# Mutating a nanobody against a Flavobacterium HTH protein

The target is a Cro/C1-type HTH DNA-binding domain-containing protein from Flavobacterium.

Target sequence: MTSCKSKKNNWVYFLCLMQSKIDKIEEEIVQKIFKLALEKFDGNNSLFARKSNCSEASIRRIYNGKQRMTLNMLLKLCDGLEIDLKELIEQI

Starting nanobody, numbered sequentially: EVQLVESGGGLVQAGESLRLSCAASGSTDGIYGMGWYRQPPGKQREGVAAIFLGGDTFYAESVKGRFAISKANAKNTVYLQMNSLRPEDTAVYYCKVDDVDGDYWGQGTQVTVSS

Backbone model:
């Protein structure tokens, strides 16, 4: 989790705030994916990975925050969960 | 490697409460979730409650409103407060830790609820 420290009249501070907002949105998407996978697969990451045609390691790194979600990966995870991207991002 | 210490199980009467705890230690940087599963007598293990690193909580329908999961931020310790216990809550409860390198499971603790 990234925290921005206040600095006087600093473009770096502004860019940090923009990235913090982006990071928060990604975290919300990841949290919803975690919830849906818990409901559908009872937390079985091996099964979720197979249904999504991706690696279990990638799913775990996304959950941990060590890997950013690409659009391609997001679409694969939606396919494994059998939902539309629209359903996933609704209310975010 | 993650080491888990579970505590808090026991024998109680219906309507009473118990609090389970699970403390994770060792290489905890990769943990992104913690929670509990339970295995009732003669049944398959089932999910009970989970907490994601960001604080979101999830519950099985059968325990919503009665159980509460929480996390002590400083210690990688998760608690399951079990209120209004029923005989059907009788099970071995297992702490599960979700980590970037794999799943870690506790040894299990018996919770028995008598009528």
């Amino acid at each position: 989790m990234t925290s921005c420290k206040s600095k006087k009249n600093n473009w770096v501070y502004f860019l940090c705030l923009m990235q913090s907002k982006i990071d928060k949105i990604e975290e919300e998407i990841v949290q919803k994916i975690f919830k849906l996978a818990l409901e559908k697969f009872d937390g079985n990451n091996s099964l979720f990975a197979r249904k999504s045609n991706c690696s279990e390691a990638s799913i775990r790194r996304i959950y941990n925050g060590k890997q950013r979600m690409t659009l391609n990966m997001l679409l694969k995870l939606c396919d494994g969960l059998e939902i539309d991207l629209k359903e996933l991002i609704e209310q975010i | 490697e993650v080491q888990l210490v579970e505590s808090g199980g026991g024998l109680v009467q219906a309507g009473e409460s118990l609090r389970l705890s699970c403390a994770a230690s060792g290489s905890t940087d990769g943990i992104y979730g913690m929670g509990w599963y339970r295995q009732p007598p003669g049944k398959q293990r089932e999910g009970v409650a989970a907490i994601f690193l960001g604080g979101d909580t999830f519950y099985a329908e059968s325990v919503k409103g009665r159980f509460a999961i929480s996390k002590a931020n400083a210690k990688n310790t998760v608690y399951l407060q079990m209120n209004s216990l029923r005989p059907e809550d009788t099970a071995v409860y297992y702490c599960k830790v979700d980590d970037v390198d794999g799943d870690y499971w506790g040894q299990g603790t018996q919770v028995t609820v008598s009528s």

All structures and binding outcomes here are computed, not measured.

## 1. D56L

The D56L variant's predicted binding falls far below that of the starting design, the first incumbent. Asp56, in the binder's CDR2, lies against target Gln31, whereas the variant cannot be placed reliably. Leucine's branched hydrocarbon may fit poorly beside that polar amide.

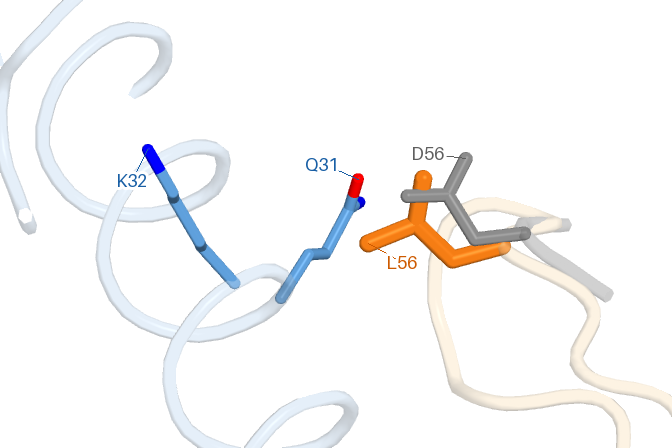
D56L beside target Gln31 and Lys32, overlaid on the earlier pose, with the old side chain gray, the new one orange and target residues blue. Here and below, any dashes link polar atoms that lie close in one sampled model; the discussion ignores those that don't recur across predictions.

## 2. D99P

With D99P, the binder is predicted to hold the target far less firmly. The backbone of CDR3's Asp99 hydrogen-bonds to target Arg60, but the variant's position is uncertain. Proline restricts the backbone and may distort the loop that presents this bond.

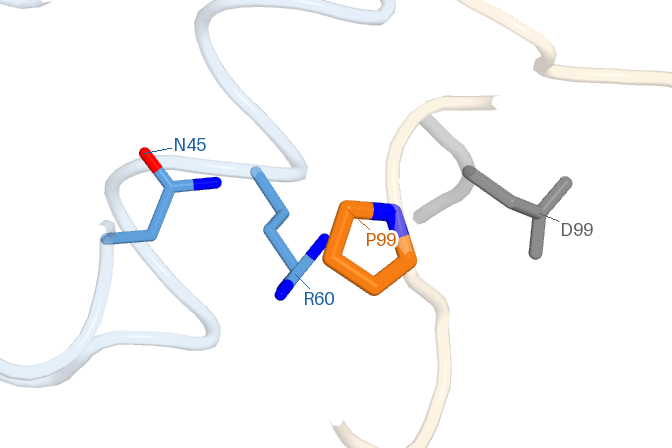
D99P overlaid on the earlier pose, with target Asn45 and Arg60.

## 3. Y32H

The computed effect of Y32H on binding is a large reduction. Tyr32, in CDR1, rests against target Phe34, Arg60, Tyr63 and Asn64 and hydrogen-bonds to Asn45 and Arg60. The variant has no dependable binding geometry, perhaps because histidine is too short to combine those roles.

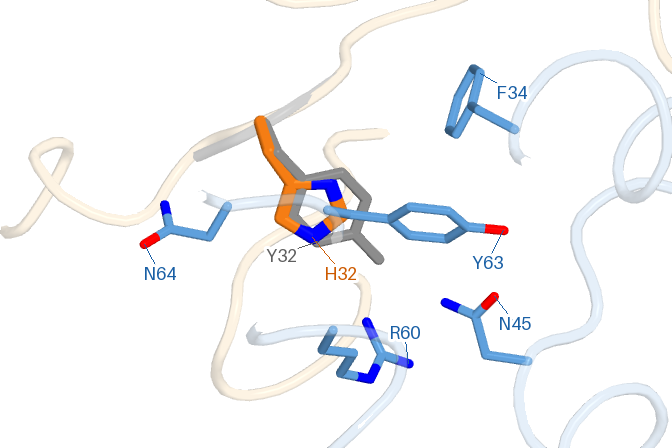
Y32H overlaid on the earlier pose, among target Phe34, Asn45, Arg60, Tyr63 and Asn64.

## 4. Y32N and V100D

The Y32N/V100D variant is predicted to underperform the incumbent badly, and its placement is unresolved. Asparagine removes the ring at binder position 32, while aspartate puts a charge where CDR3's Val100 lies against target Arg60, Arg61 and Asn64. Either could be responsible.

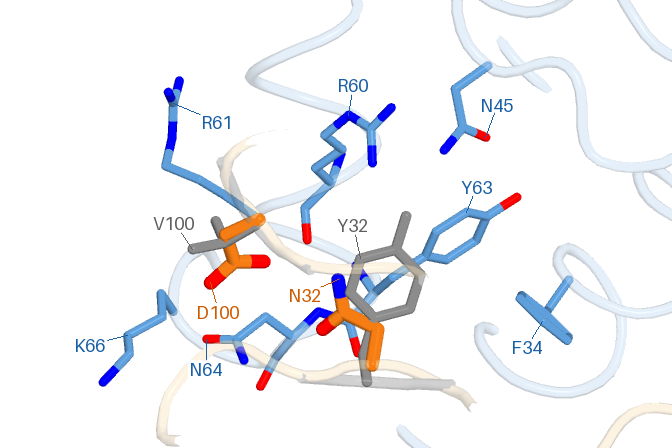
Y32N and V100D overlaid on the earlier pose, with target residues including Phe34, Arg60, Arg61 and Asn64.

## 5. G30L and G102T

With G30L and G102T, the modelled hold is far weaker. The binder's Gly30 makes a backbone hydrogen bond to target Asn64, and Gly102 grazes Arg60. No clear arrangement emerges for the variant; either bulky replacement might crowd its loop.

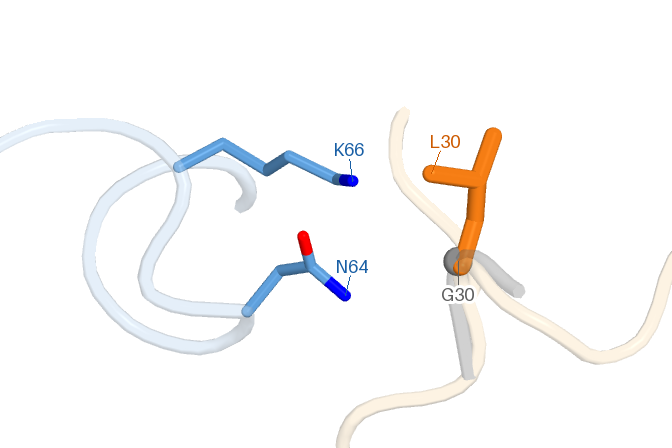
G30L overlaid on the earlier pose, near target Asn64 and Lys66.

## 6. D29S

The predicted effect of D29S is a reduction in binding, with the variant's orientation left uncertain. Asp29, in CDR1, only brushes target Asn64, so its contacts do not explain the loss.

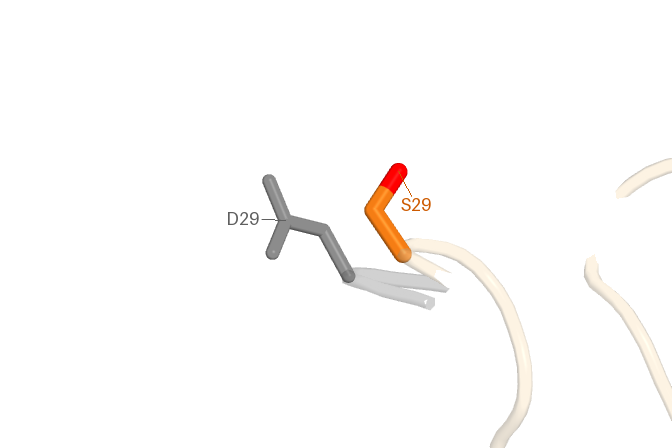
D29S, with no target residue close enough to draw.

## 7. V100I

The V100I variant outperforms the incumbent in predicted binding and replaces it. The binder's valine lies against target Arg60, Arg61 and Asn64; isoleucine keeps Arg61 and Asn64 but trades Arg60 for Lys66. Arginine and lysine have hydrocarbon stems beneath their charged tips, which the longer side chain plausibly covers better.

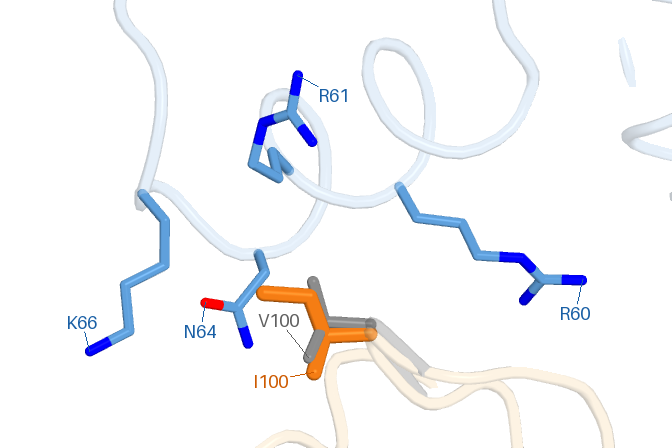
V100I with target Arg60, Arg61, Asn64 and Lys66.

## 8. F58G and D103S

With F58G and D103S, the binder is expected to grip far less firmly, and it finds no convincing placement. Glycine removes the CDR2 ring that covers target Phe34, Lys35 and Leu38, and serine removes CDR3's salt bridge to target Arg60. The two costs cannot be separated.

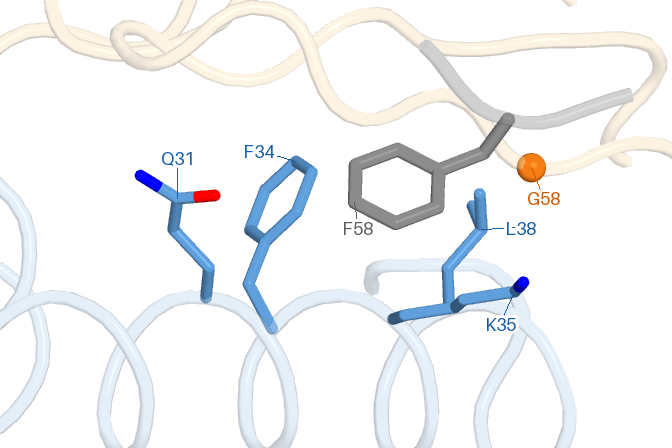
F58G with target Gln31, Phe34, Lys35 and Leu38.

## 9. I31L and D99Y

The computed effect of I31L with D99Y is a steep drop in binding. The binder's Ile31 only skims target Asn64, while Asp99 bonds to Arg60 through its backbone. The variant's geometry is unreliable. As with D99P, losing aspartate may unsettle CDR3, though I31L could also contribute.

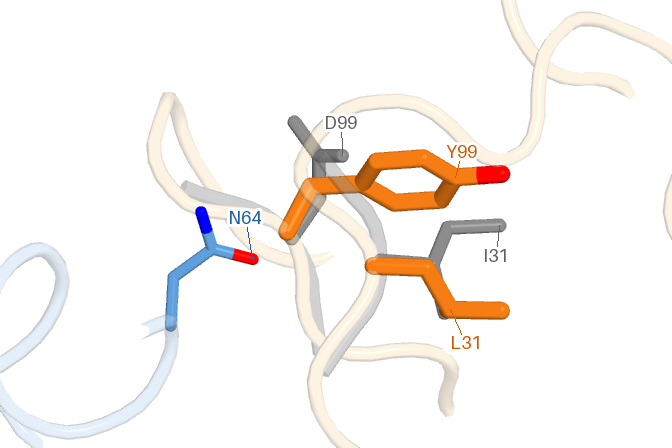
D99Y and I31L with target Asn64.

## 10. D98E and G102A

The D98E/G102A variant surpasses the incumbent in predicted binding, and both CDR3 mutations are carried forward. Asp98 scarcely meets target Phe34, whereas the longer glutamate hydrogen-bonds to target Asn45. Gly102 grazes target Arg60, whereas Ala102 forms a backbone hydrogen bond to it, perhaps by steadying the loop. Either bond could underlie the gain.

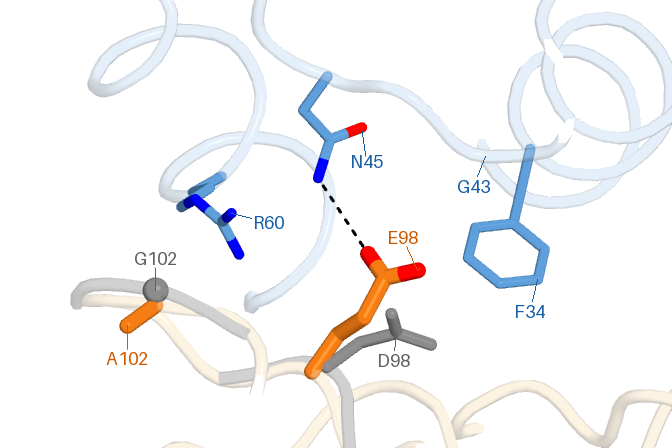
D98E and G102A with target Phe34, Gly43, Asn45 and Arg60.

## 11. Y32F and F52L

With Y32F and F52L, the predicted grip is much weaker. Lacking the hydroxyl, binder Phe32 still lies against target Arg60, Tyr63 and Asn64, but loses the hydrogen bonds to Asn45 and Arg60 and the contact with Phe34. In CDR2, Phe52 spans target Val30, Gln31, Phe34 and Tyr63; leucine retains only Gln31 and Phe34. Binder Glu98 now meets target Phe34, apparently too little to offset these combined losses.

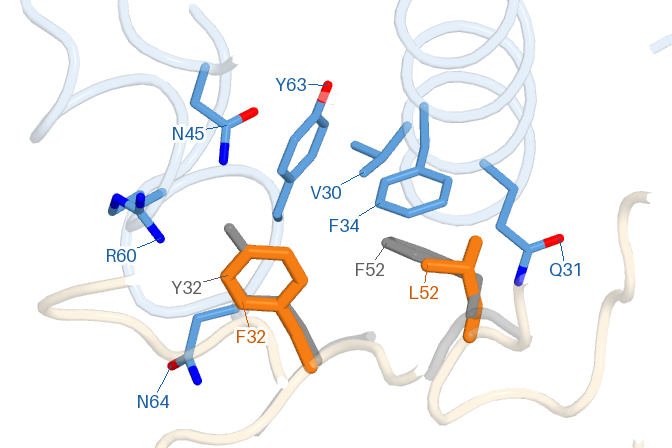
Y32F and F52L with target residues including Val30, Phe34, Asn45, Arg60 and Tyr63.

## 12. F52K and I100Q

The modelled effect of F52K with I100Q is a reduction in binding. Binder Lys52 gains a salt bridge to target Glu27 and a hydrogen bond to the Tyr63 backbone, keeping Gln31, Phe34 and Tyr63 but losing Val30. Binder Gln100 only brushes the residues that isoleucine covers. The binder's Gly30 also loses its bond to Asn64, and Tyr32 its contact with Phe34. The new polar links seem not to repay the looser fit.

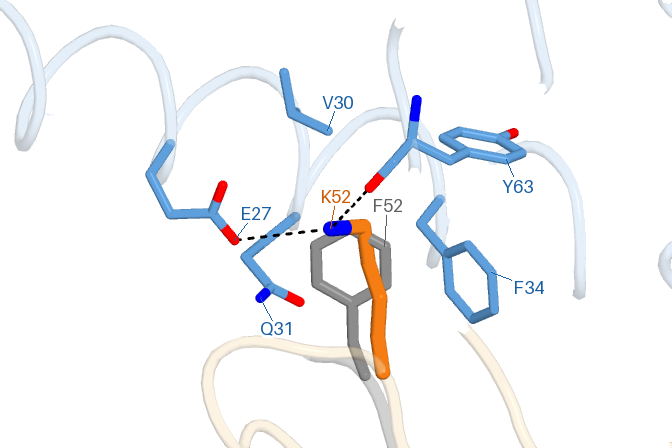
F52K with target Glu27, Val30, Gln31, Phe34 and Tyr63.

## 13. G54S

The G54S variant's predicted binding roughly matches the incumbent's, and the mutation is not kept. Glycine and serine alike make only glancing contact from CDR2 with target Glu27 and Gln31. Binder Asp56 gains a hydrogen bond to Gln31, without evident benefit.

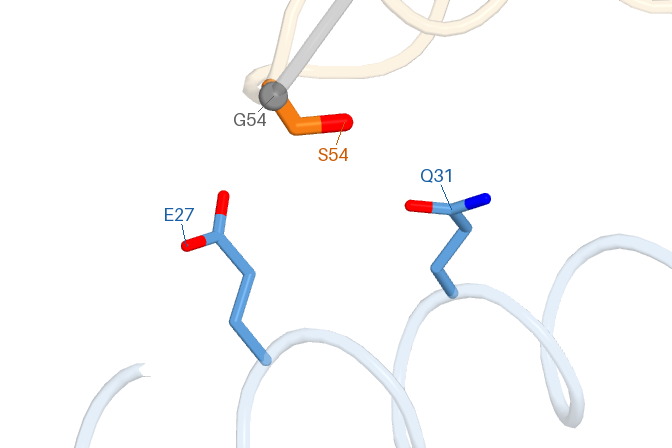
G54S near target Glu27 and Gln31.

## 14. G33A and D56P

With G33A and D56P, the binder is predicted to hold the target more firmly, making this the new incumbent. Gly33, in CDR1, has no consistent partner, but alanine's methyl meets target Phe34, which binder Tyr32 ceases to contact. Pro56 lies against target Gln31 as aspartate does, so that contact needs no charge. Unlike leucine, compact proline may suit the CDR2 turn, although the gain could come from either mutation.

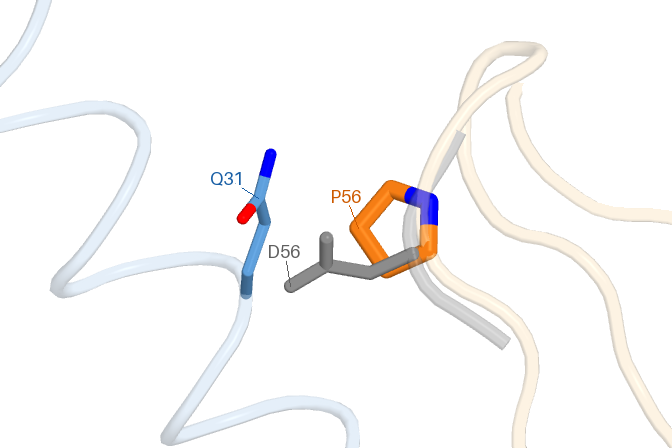
D56P beside target Gln31.

## 15. Y32L and F52E

The expected effect of Y32L with F52E is a large loss of binding, and no trustworthy complex emerges. Leucine cannot make binder Tyr32's hydrogen bonds to target Asn45 and Arg60. Glutamate replaces the Phe52 ring with a charge beside target Val30, Phe34 and Tyr63. Both changes plausibly hurt.

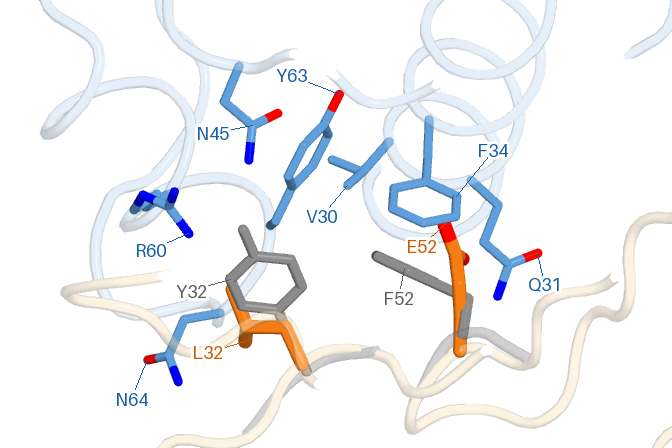
Y32L and F52E overlaid on the earlier pose, with target residues including Val30, Phe34, Asn45, Arg60 and Tyr63.

## 16. A50N and L53K

The A50N/L53K variant outperforms the incumbent in computed binding and succeeds it. In CDR2, Ala50 hardly reaches target Phe34 and Leu38, whereas asparagine sits against both. Leu53 grazes target Tyr63, whereas lysine lies against Asn64. Added reach probably helps, though neither mutation is tested alone.

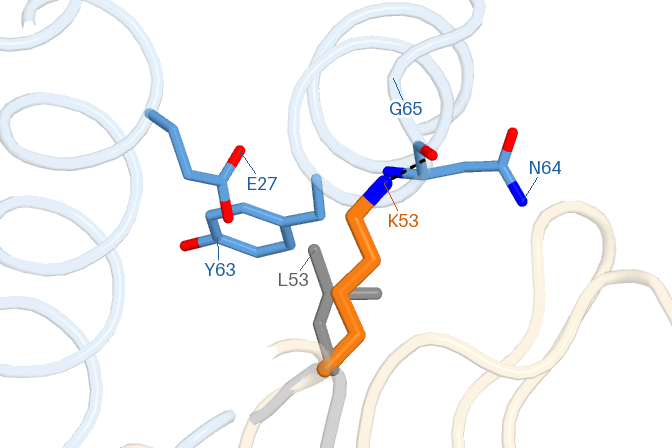
L53K with target Glu27, Tyr63, Asn64 and Gly65.

## What the target wants

The best design carries G33A, A50N, L53K, D56P, D98E, V100I and G102A. It has a confidently modelled interface and is predicted to bind far better than the start.

Final sequence: EVQLVESGGGLVQAGESLRLSCAASGSTDGIYAMGWYRQPPGKQREGVANIFKGGPTFYAESVKGRFAISKANAKNTVYLQMNSLRPEDTAVYYCKVEDIDADYWGQGTQVTVSS

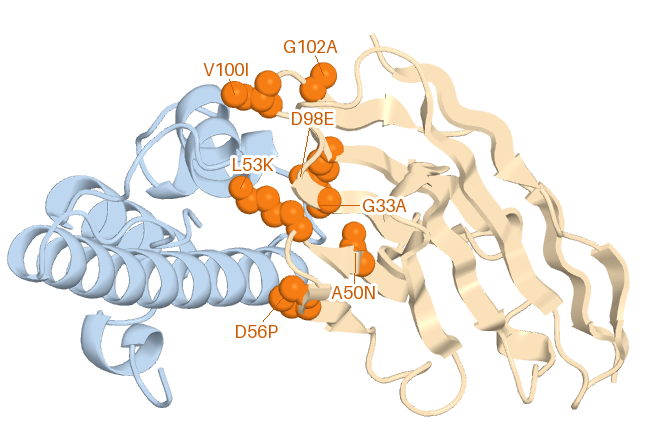
The final complex, with the target pale blue, the binder pale orange and side chains that differ from the start as orange spheres.

The predictions favor covering the target surface around Val30, Phe34, Leu38 and Tyr63 with the binder's aromatic Phe52 and Phe58, with smaller Ala33 and Asn50 alongside. Tyr32 supplies both a ring and hydrogen bonds to target Asn45 and Arg60. Target Arg60 also takes a salt bridge from binder Asp103 and backbone bonds from Asp99 and Ala102, while binder Glu98 reaches target Asn45.

At the edges, the models favor hydrophobic isoleucine at binder position 100, against target Arg61, Asn64 and Lys66. They retain binder Gly30's backbone bond to target Asn64, and the framework's Tyr37 bond to the backbone of target Asp42. Pro56 and Lys53 are accommodated, though each arrives with another mutation.

The predictions argue against replacing binder Tyr32, Asp99 or Asp29, and against leucine at 56. On the weaker evidence of paired mutations, they also disfavor removing the rings at 52 and 58, enlarging Gly30, neutralizing Asp103 or making position 100 polar.